# A nanobody against a Balneolaceae sorting domain

The target is a T9SS type A sorting domain-containing protein from a Balneolaceae bacterium, possibly just one domain of it.

Target sequence: MLKFSAGGEFLYAATQGEGVFRYQLREVVTTSTEPSLDVPKQIRLNQNYPNPFNPSTVIRYSLAQAAMVQLEVFDTSGRKVATLVHRHKAAGEHTVTFDASKLSSGIYLYKLNANGHQISRKMTLVK

Starting nanobody, numbered sequentially along the chain: QVQLQESGGGLVQAGGSLRLSCAASGNISSLLFMGWYRQAPGKEREFVAAIFDDGETDYADSVKGRFTISRDNAKNTVYLQMNSLKPEDTAVYYCASEFLRYWGQGTQVTVSS

A model of the two together, with the target as the first chain:
């Protein structure tokens, strides 16, 4: 597990199937304490693409710091129909594919929980 | 914390109409959706209708064409217009926010034949 720090070291993780990030040693200019393009400023959950979708879609999310992540899908009855992510993830951008081939057309909700934050969005399955 | 208050229930003859209201209080300005659920005696609570923050709606098959959900953002209130009521629509109707996190206390709807 690697952490990004503005203080002068850094890091890189090659993960199973995930992107590889490299932070060289501390940017010679710690003036990059402004958010960089490679490290998200805050947790974010993007709208799925494509939407509407059939039967697969991609969900992007980002983490400002490493966290235990839960990304779950629910129907409008409140039933959980899928768990897409339930594991520790590094800071940075992530993607996951949702395959809804066994579900009926309709509106579904997906919810990201990480670091005490919860973000939700809806997506539309059209078969 | 969010508090939800249902109103508008009552006794109505089959074929009649009722309009339910769900007024929300507290800080709910960013809720993804609001919805109606119902529970008849001896049965599990079931989904009836939902309206999302973008205005999209969804309905249970049993109420499509008879019920209409709508929203008044200025009043922070969601409505359920119930037409062509049947005895099987008899239930306590609850409004709820996304993922069933906040619930109202329920309003009784009784449809006599």
């Amino acid at each position: 597990m690697l952490k990004f720090s503005a203080g002068g070291e850094f890091l890189y993780a090659a993960t199973q199937g995930e992107g590889v990030f490299r932070y060289q040693l501390r940017e010679v200019v710690t003036t990059s304490t402004e958010p960089s393009l490679d490290v998200p400023k805050q947790i974010r959950l993007n709208q799925n693409y494509p939407n509407p979708f059939n039967p697969s879609t991609v969900i992007r999310y980002s983490l400002a710091q490493a966290a235990m992540v839960q990304l779950e899908v629910f129907d409008t009855s409140g039933r959980k129909v899928a768990t897409l992510v339930h594991r520790h993830k590094a800071a940075g951008e992530h993607t996951v594919t949702f395959d809804a081939s066994k579900l009926s057309s309709g509106i579904y909700l997906y919810k990201l929980n990480a670091n005490g934050h919860q973000i939700s969005r809806k997506m539309t399955l059209v078969k | 914390q969010v508090q939800l208050q249902e109103s508008g229930g009552g006794l109505v003859q089959a074929g009649g109409s009722l309009r339910l209201s769900c007024a929300a209080s507290g800080n709910i300005s960013s809720l993804l959706f609001m919805g109606w659920y119902r529970q008849a005696p001896g049965k599990e609570r079931e989904f009836v209708a939902a309206i999302f923050d973008d205005g999209e709606t969804d309905y249970a098959d049993s109420v499509k064409g008879r019920f209409t959900i709508s929203r008044d953002n200025a009043k922070n209130t969601v409505y359920l217009q119930m037409n062509s009521l049947k005895p099987e629509d008899t239930a306590v109707y609850y409004c709820a926010s996304e993922f069933l996190r906040y619930w109202g206390q329920g309003t009784q709807v009784t449809v006599s034949s």

All structures and effects on binding described here were computed, not measured.

## The binder's loops and the target's strands

The first variant combined F33P, E56D, L100F and R101K. In CDR1, Phe33 had rested on the target's Leu109. In CDR2, Glu56 had lain against the target's Ile107 and formed a salt bridge with Lys122. In CDR3, Leu100 had met the target's Gly78, while Arg101 grazed Gln118. The combination was predicted to weaken binding greatly, and gave no reliable pose. Proline restricts the backbone and aspartate has less reach than glutamate, but neither could be singled out.

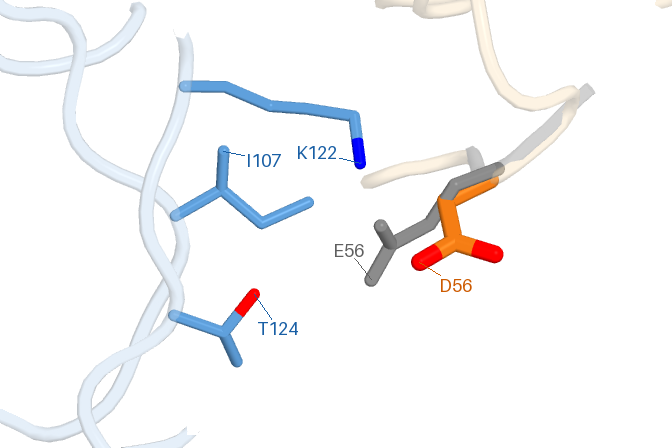
E56D overlaid on the earlier pose near target Ile107, Lys122 and Thr124, with the old side chain gray, the new one orange and target residues blue. Dashes in these pictures mark polar contacts in a single prediction; the text follows the consensus of the predictions, so the two can differ.

Next came L32I and T57Q. The binder's Leu32 had packed against the target's Leu109 and Arg121, whereas Thr57 only brushed Ile107. Weaker binding was predicted, with the binder's placement uncertain. Isoleucine is as large as leucine but branches closer to the backbone, which may have spoiled the fit, although Gln57 could also have contributed.

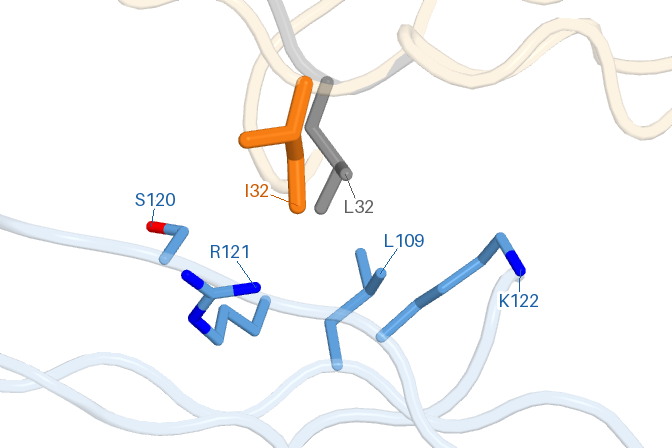
L32I beside target Leu109, Ser120, Arg121 and Lys122.

F52L, D54F, E56Q and F99R were then made together. The binder's Phe52 had covered the target's Ile107, Leu109 and Lys122, with Asp54 and Glu56 both pairing with that lysine and Glu56 also touching Ile107. Phe99 had lain across the target's Phe74, Leu109, Lys111 and Ser120. These edits were predicted to weaken binding severely, and no trustworthy complex emerged. They removed both acidic partners of Lys122, replaced both rings and put a positive charge near Lys111, any of which might have been costly.

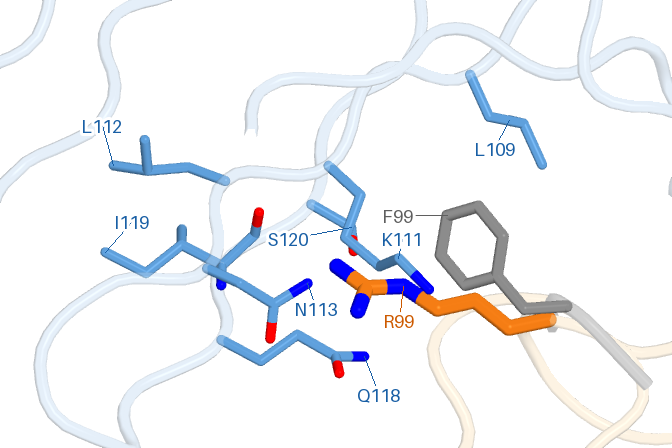
F99R overlaid on the earlier pose near target Leu109, Lys111, Gln118 and Ser120.

## Around the bases of the loops

E98S altered a single CDR3 residue, Glu98, which had made no steady contact with the target. The edit was predicted to weaken binding and left the pose in doubt. The contacts did not explain this, so the starting sequence remained the best design so far.

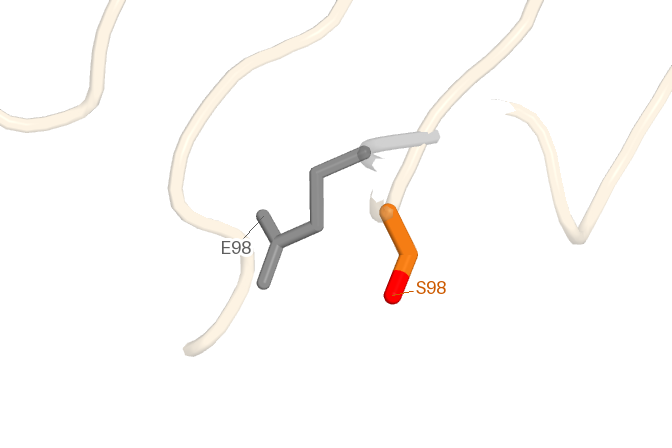
E98S, with no target residue close enough to be drawn.

L31F and M34I changed two CDR1 residues, Leu31 and Met34, that likewise had no consistent contact with the target. The pair was predicted to strengthen binding, and the variant became the best design so far. Neither Phe31 nor Ile34 gained a steady contact. An indirect effect was plausible, since these positions flank the contacting residues 32 and 33 and might influence how the loop presents them.

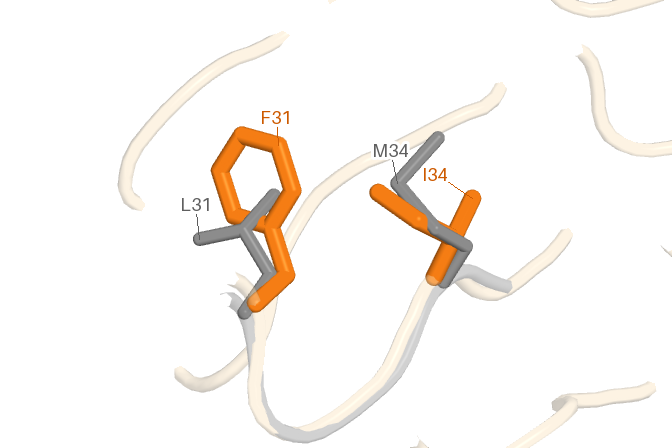
L31F and M34I, with no target residue near enough to appear.

## The surface around the target's Ile107 and Leu109

The following variant carried F52W, D58R, E98R and F99L. The binder's Phe52 and Phe99 had shared the target's Leu109, Asp58 had rested against Ile107, and Glu98 by now just reached Leu109. A large loss of binding strength was predicted, without a dependable pose. One ring had grown and the other was gone, which may have upset the packing. Two acids had also become arginines, possibly a poor match for a surface bearing lysines and an arginine of its own.

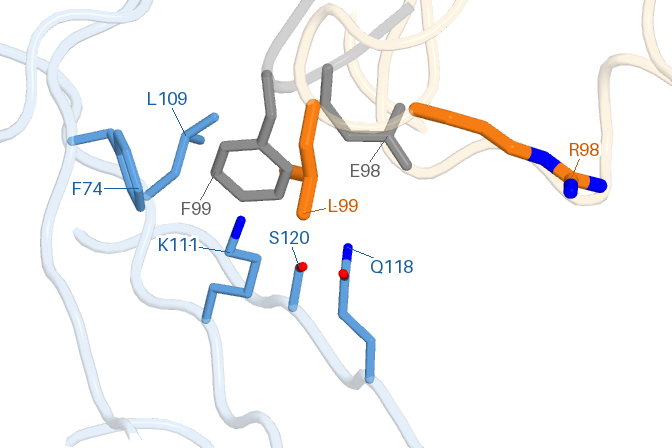
F99L and E98R overlaid on the earlier pose near target Phe74, Leu109, Lys111 and Ser120.

F33L, F52L, D54L and F99Y replaced three binder phenylalanines that had converged on the target's Leu109, along with the aspartate that had paired with Lys122. This set was predicted to weaken binding sharply, and the binder could not be placed with confidence. Leucine keeps a site hydrophobic but offers neither a flat ring nor a charge, and tyrosine adds a hydroxyl that needs room and a partner. Their separate effects remained unknown.

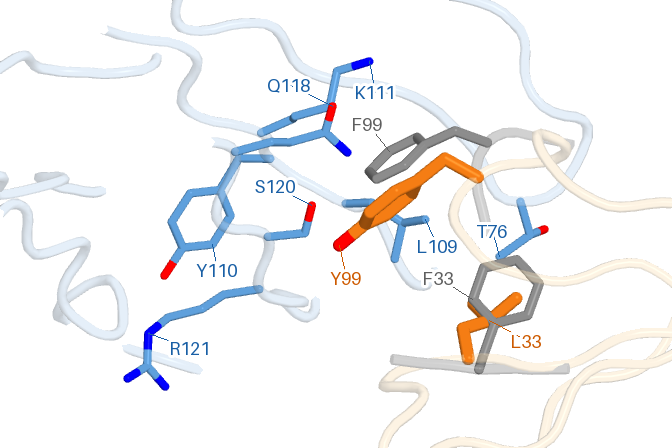
F99Y and F33L overlaid on the earlier pose near target Thr76, Leu109, Lys111 and Ser120.

Another variant brought together D53H, D58T, E98S and R101E. The binder's Asp53 had lacked a steady contact, Asp58 had packed against the target's Ile107, and Glu98 and Arg101 had skimmed Leu109 and Gln118, respectively. The edits were predicted to strengthen binding, and all were carried into the new best design so far.

Thr58 kept the Ile107 contact, and its uncharged, methyl-bearing side chain may have suited that hydrophobic neighbor better. Glu101 formed a salt bridge with the target's Arg22, His53 lightly touched the target's Thr15, Gly19 and Val20, and Ser98 made no steady contact. No single edit could be credited. E98S had been unfavorable alone, so either its effect depended on its surroundings or the other edits outweighed it.

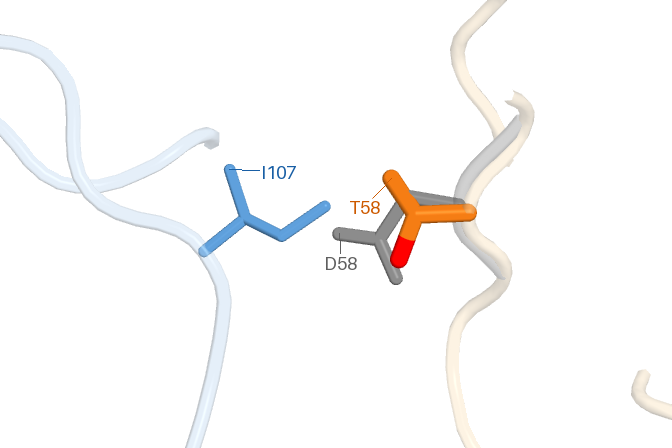
D58T beside target Ile107, with the old binder overlaid on the new pose.

L32E, F52L, F99G and E101L followed. The binder's Leu32 had by then spanned the target's Leu109, Ser120 and Arg121, Phe52 and Phe99 had also met Leu109, and Glu101 had paired with Arg22. Binding was predicted to weaken greatly, with no credible pose. Stripping so much nonpolar surface from around Leu109 was a likely cause, though the variant also gave up the acid facing Arg22.

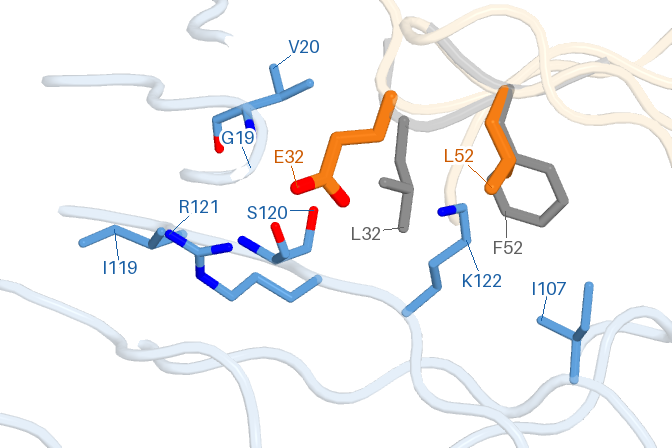
L32E and F52L overlaid on the earlier pose near target Ile107, Ser120, Arg121 and Lys122.

## The target's Thr76 loop and the neighboring strands

F33M was made alone, replacing the CDR1 ring that had leaned on the target's Leu109. It was predicted to strengthen binding greatly, and this variant became the best design so far. Met33 packed against the target's Thr76 instead, and the binder's Leu100 added a contact with Ser77. The flexible, unbranched methionine probably let the binder settle more closely against this target loop, while Leu32, Phe52 and Phe99 still covered Leu109.

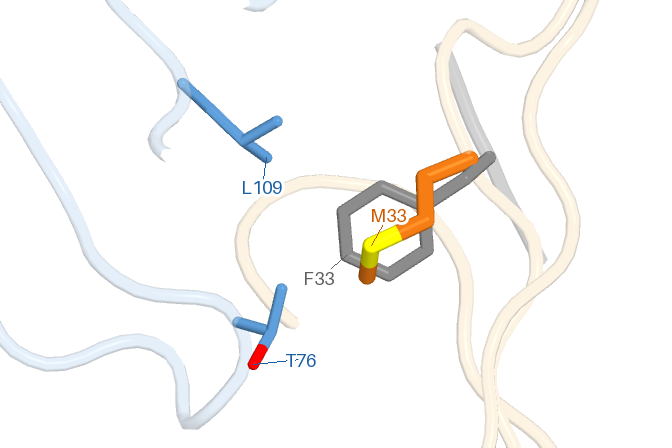
F33M with target Thr76 and Leu109.

The next edits were L32W, D54T, F99Y and L100H. The binder's Leu32 and Phe99 had both met the target's Leu109 and Ser120, Asp54 had paired with Lys122, and Leu100 had lain along Ser77 and Gly78. Much weaker binding was predicted, and the pose was unreliable. Larger or more polar rings may have fitted these sites poorly, and threonine could not supply the charge for a salt bridge.

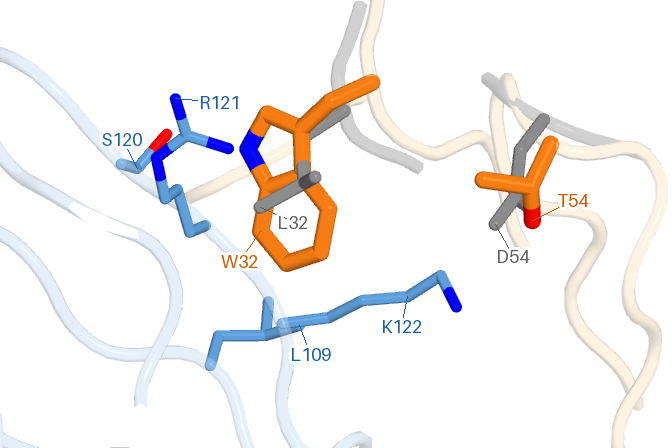
L32W and D54T overlaid on the earlier pose near target Leu109, Ser120, Arg121 and Lys122.

F52M and F99A exchanged the binder rings that had reached from the target's Leu109 toward Ile107 and Lys122 on one side, and toward Phe74, Lys111 and Ser120 on the other. Together they were predicted to weaken binding severely, leaving no convincing complex. Alanine could fill little of a phenylalanine's space, which may have been enough to explain the result, so the cost of Met52 stayed unclear.

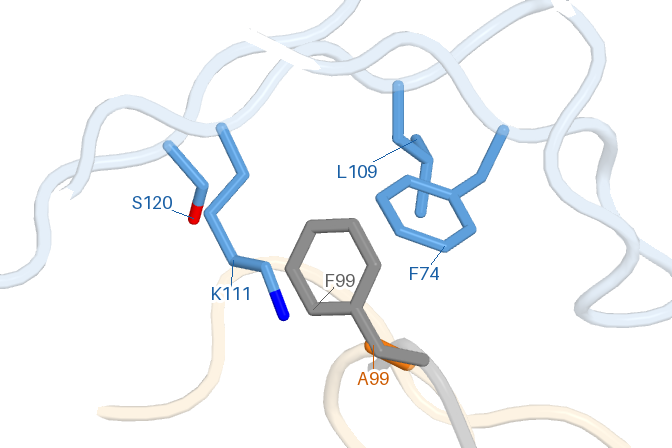
F99A overlaid on the earlier pose near target Phe74, Leu109, Lys111 and Ser120.

A further variant combined F52E, E56S, T58S and L100Y. The binder's Phe52, Glu56 and Thr58 had surrounded the target's Ile107, with Phe52 and Glu56 also engaging Lys122, while Leu100 had met Ser77 and Gly78. The prediction was a steep fall in binding strength, with the arrangement unresolved. Glu52 might in principle have paired with Lys122, but it and the two small serines probably made poor cover for Ile107. Tyr100 may have added to the cost.

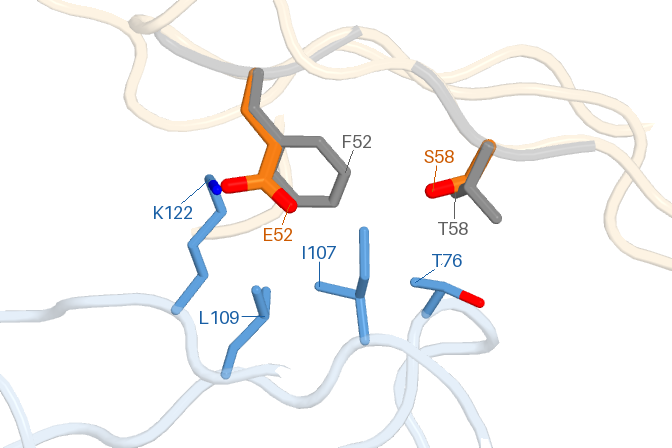
F52E and T58S overlaid on the earlier pose near target Thr76, Ile107, Leu109 and Lys122.

## The binder's contacts near the target's Ser120

F99I changed only the CDR3 residue that had spanned the target's Phe74, Leu109, Lys111 and Ser120. This edit was predicted to weaken binding greatly. Ile99 made no steady contact, and although the binder's Met33 picked up the target's Leu109, Leu100 lost Ser77. Hydrophobicity alone was apparently insufficient. The site seemed to need the reach and flat face of phenylalanine, consistent with the poor showing of every variant that replaced it.

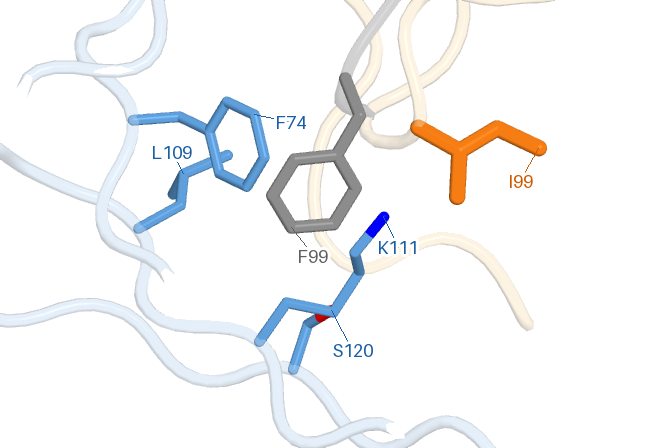
F99I with target Phe74, Leu109, Lys111 and Ser120.

L32F, also made alone, enlarged the CDR1 residue that had packed against the target's Leu109, Ser120 and Arg121. A large drop in binding strength was predicted. Phe32 kept those contacts and added the target's Lys122, against which the binder's Glu56 now packed too, but Leu100 lost Ser77. The ring may have shifted the binder away from the target's loop. Touching more residues did not amount to a better fit.

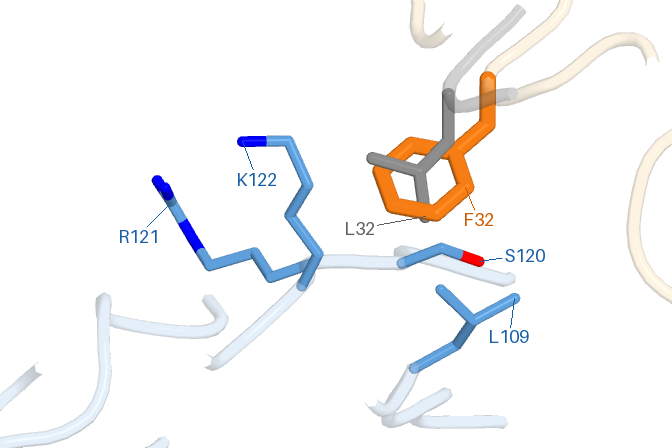
L32F with target Leu109, Ser120, Arg121 and Lys122.

L32S, F52V, D54S and E56H came next. The binder's Leu32 and Phe52 had both packed on the target's Leu109, and Asp54 and Glu56 had formed salt bridges with Lys122. The variant was predicted to weaken binding drastically and had no well-defined pose. Smaller side chains probably left gaps over the target's strands, while Lys122 lost its acidic partners.

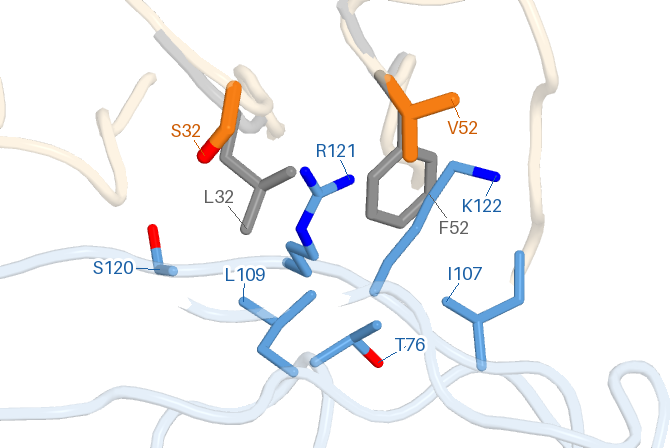
L32S and F52V overlaid on the earlier pose near target Ile107, Leu109, Arg121 and Lys122.

L32H, M33H, T58L and L100Y were made together. The binder's Leu32 had touched the target's Leu109, Ser120 and Arg121, Met33 had met Thr76, Thr58 had met Ile107, and Leu100 had rested on Ser77 and Gly78. These edits were predicted to weaken binding greatly, and no placement could be trusted. Rigid, polar rings may have been poor substitutes for aliphatic side chains, while the effect of Leu58 could not be separated.

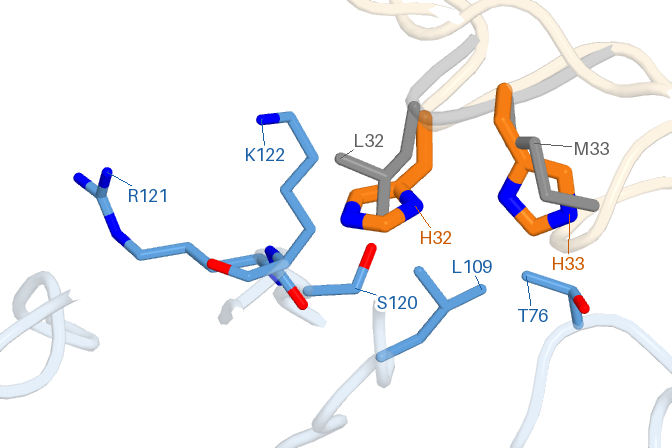
L32H and M33H overlaid on the earlier pose near target Thr76, Leu109, Ser120 and Arg121.

## What the predictions favor on this target

The best design overall carried L31F, F33M, M34I, D53H, D58T, E98S and R101E. It was predicted to bind far more strongly than the starting nanobody, with a confidently modelled interface.

Final sequence: QVQLQESGGGLVQAGGSLRLSCAASGNISSFLMIGWYRQAPGKEREFVAAIFHDGETTYADSVKGRFTISRDNAKNTVYLQMNSLKPEDTAVYYCASSFLEYWGQGTQVTVSS

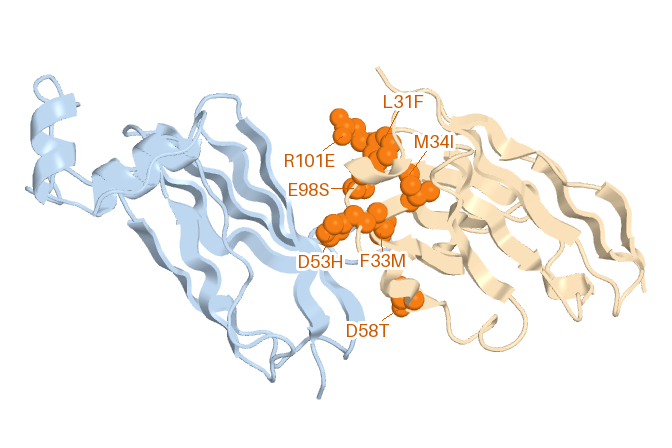
The whole final complex, with the target pale blue, the binder pale orange and side chains that differ from the start as orange spheres.

The predictions favored a closely fitted hydrophobic cover over the target's Leu109, supplied by the binder's Leu32, Phe52 and Phe99. Single edits supported leucine at 32 and phenylalanine at 99. Phe52 was only ever replaced alongside other residues, so its case was less direct.

Against the target's loop from Thr76 to Gly78, they favored a flexible methionine at binder position 33, with Leu100 lying along Ser77 and Gly78. The framework also contributed, through Phe47 packing on Thr76 and Tyr37 hydrogen bonding to its backbone, though neither was varied.

Across the strands, the favored design kept the acidic Asp54 and Glu56 paired with the target's Lys122, and a small, neutral Thr58 against Ile107. Evidence for these came from combined edits, as it did for Glu101, whose salt bridge with the target's Arg22 was not among the final design's main contacts.

The predictions argued against a bulky ring at binder position 32, a return to phenylalanine at 33 and a shorter, branched side chain at 99. More tentatively, they discouraged removing the acids beside Lys122 or placing polar groups against Leu109 in place of the hydrophobic cover.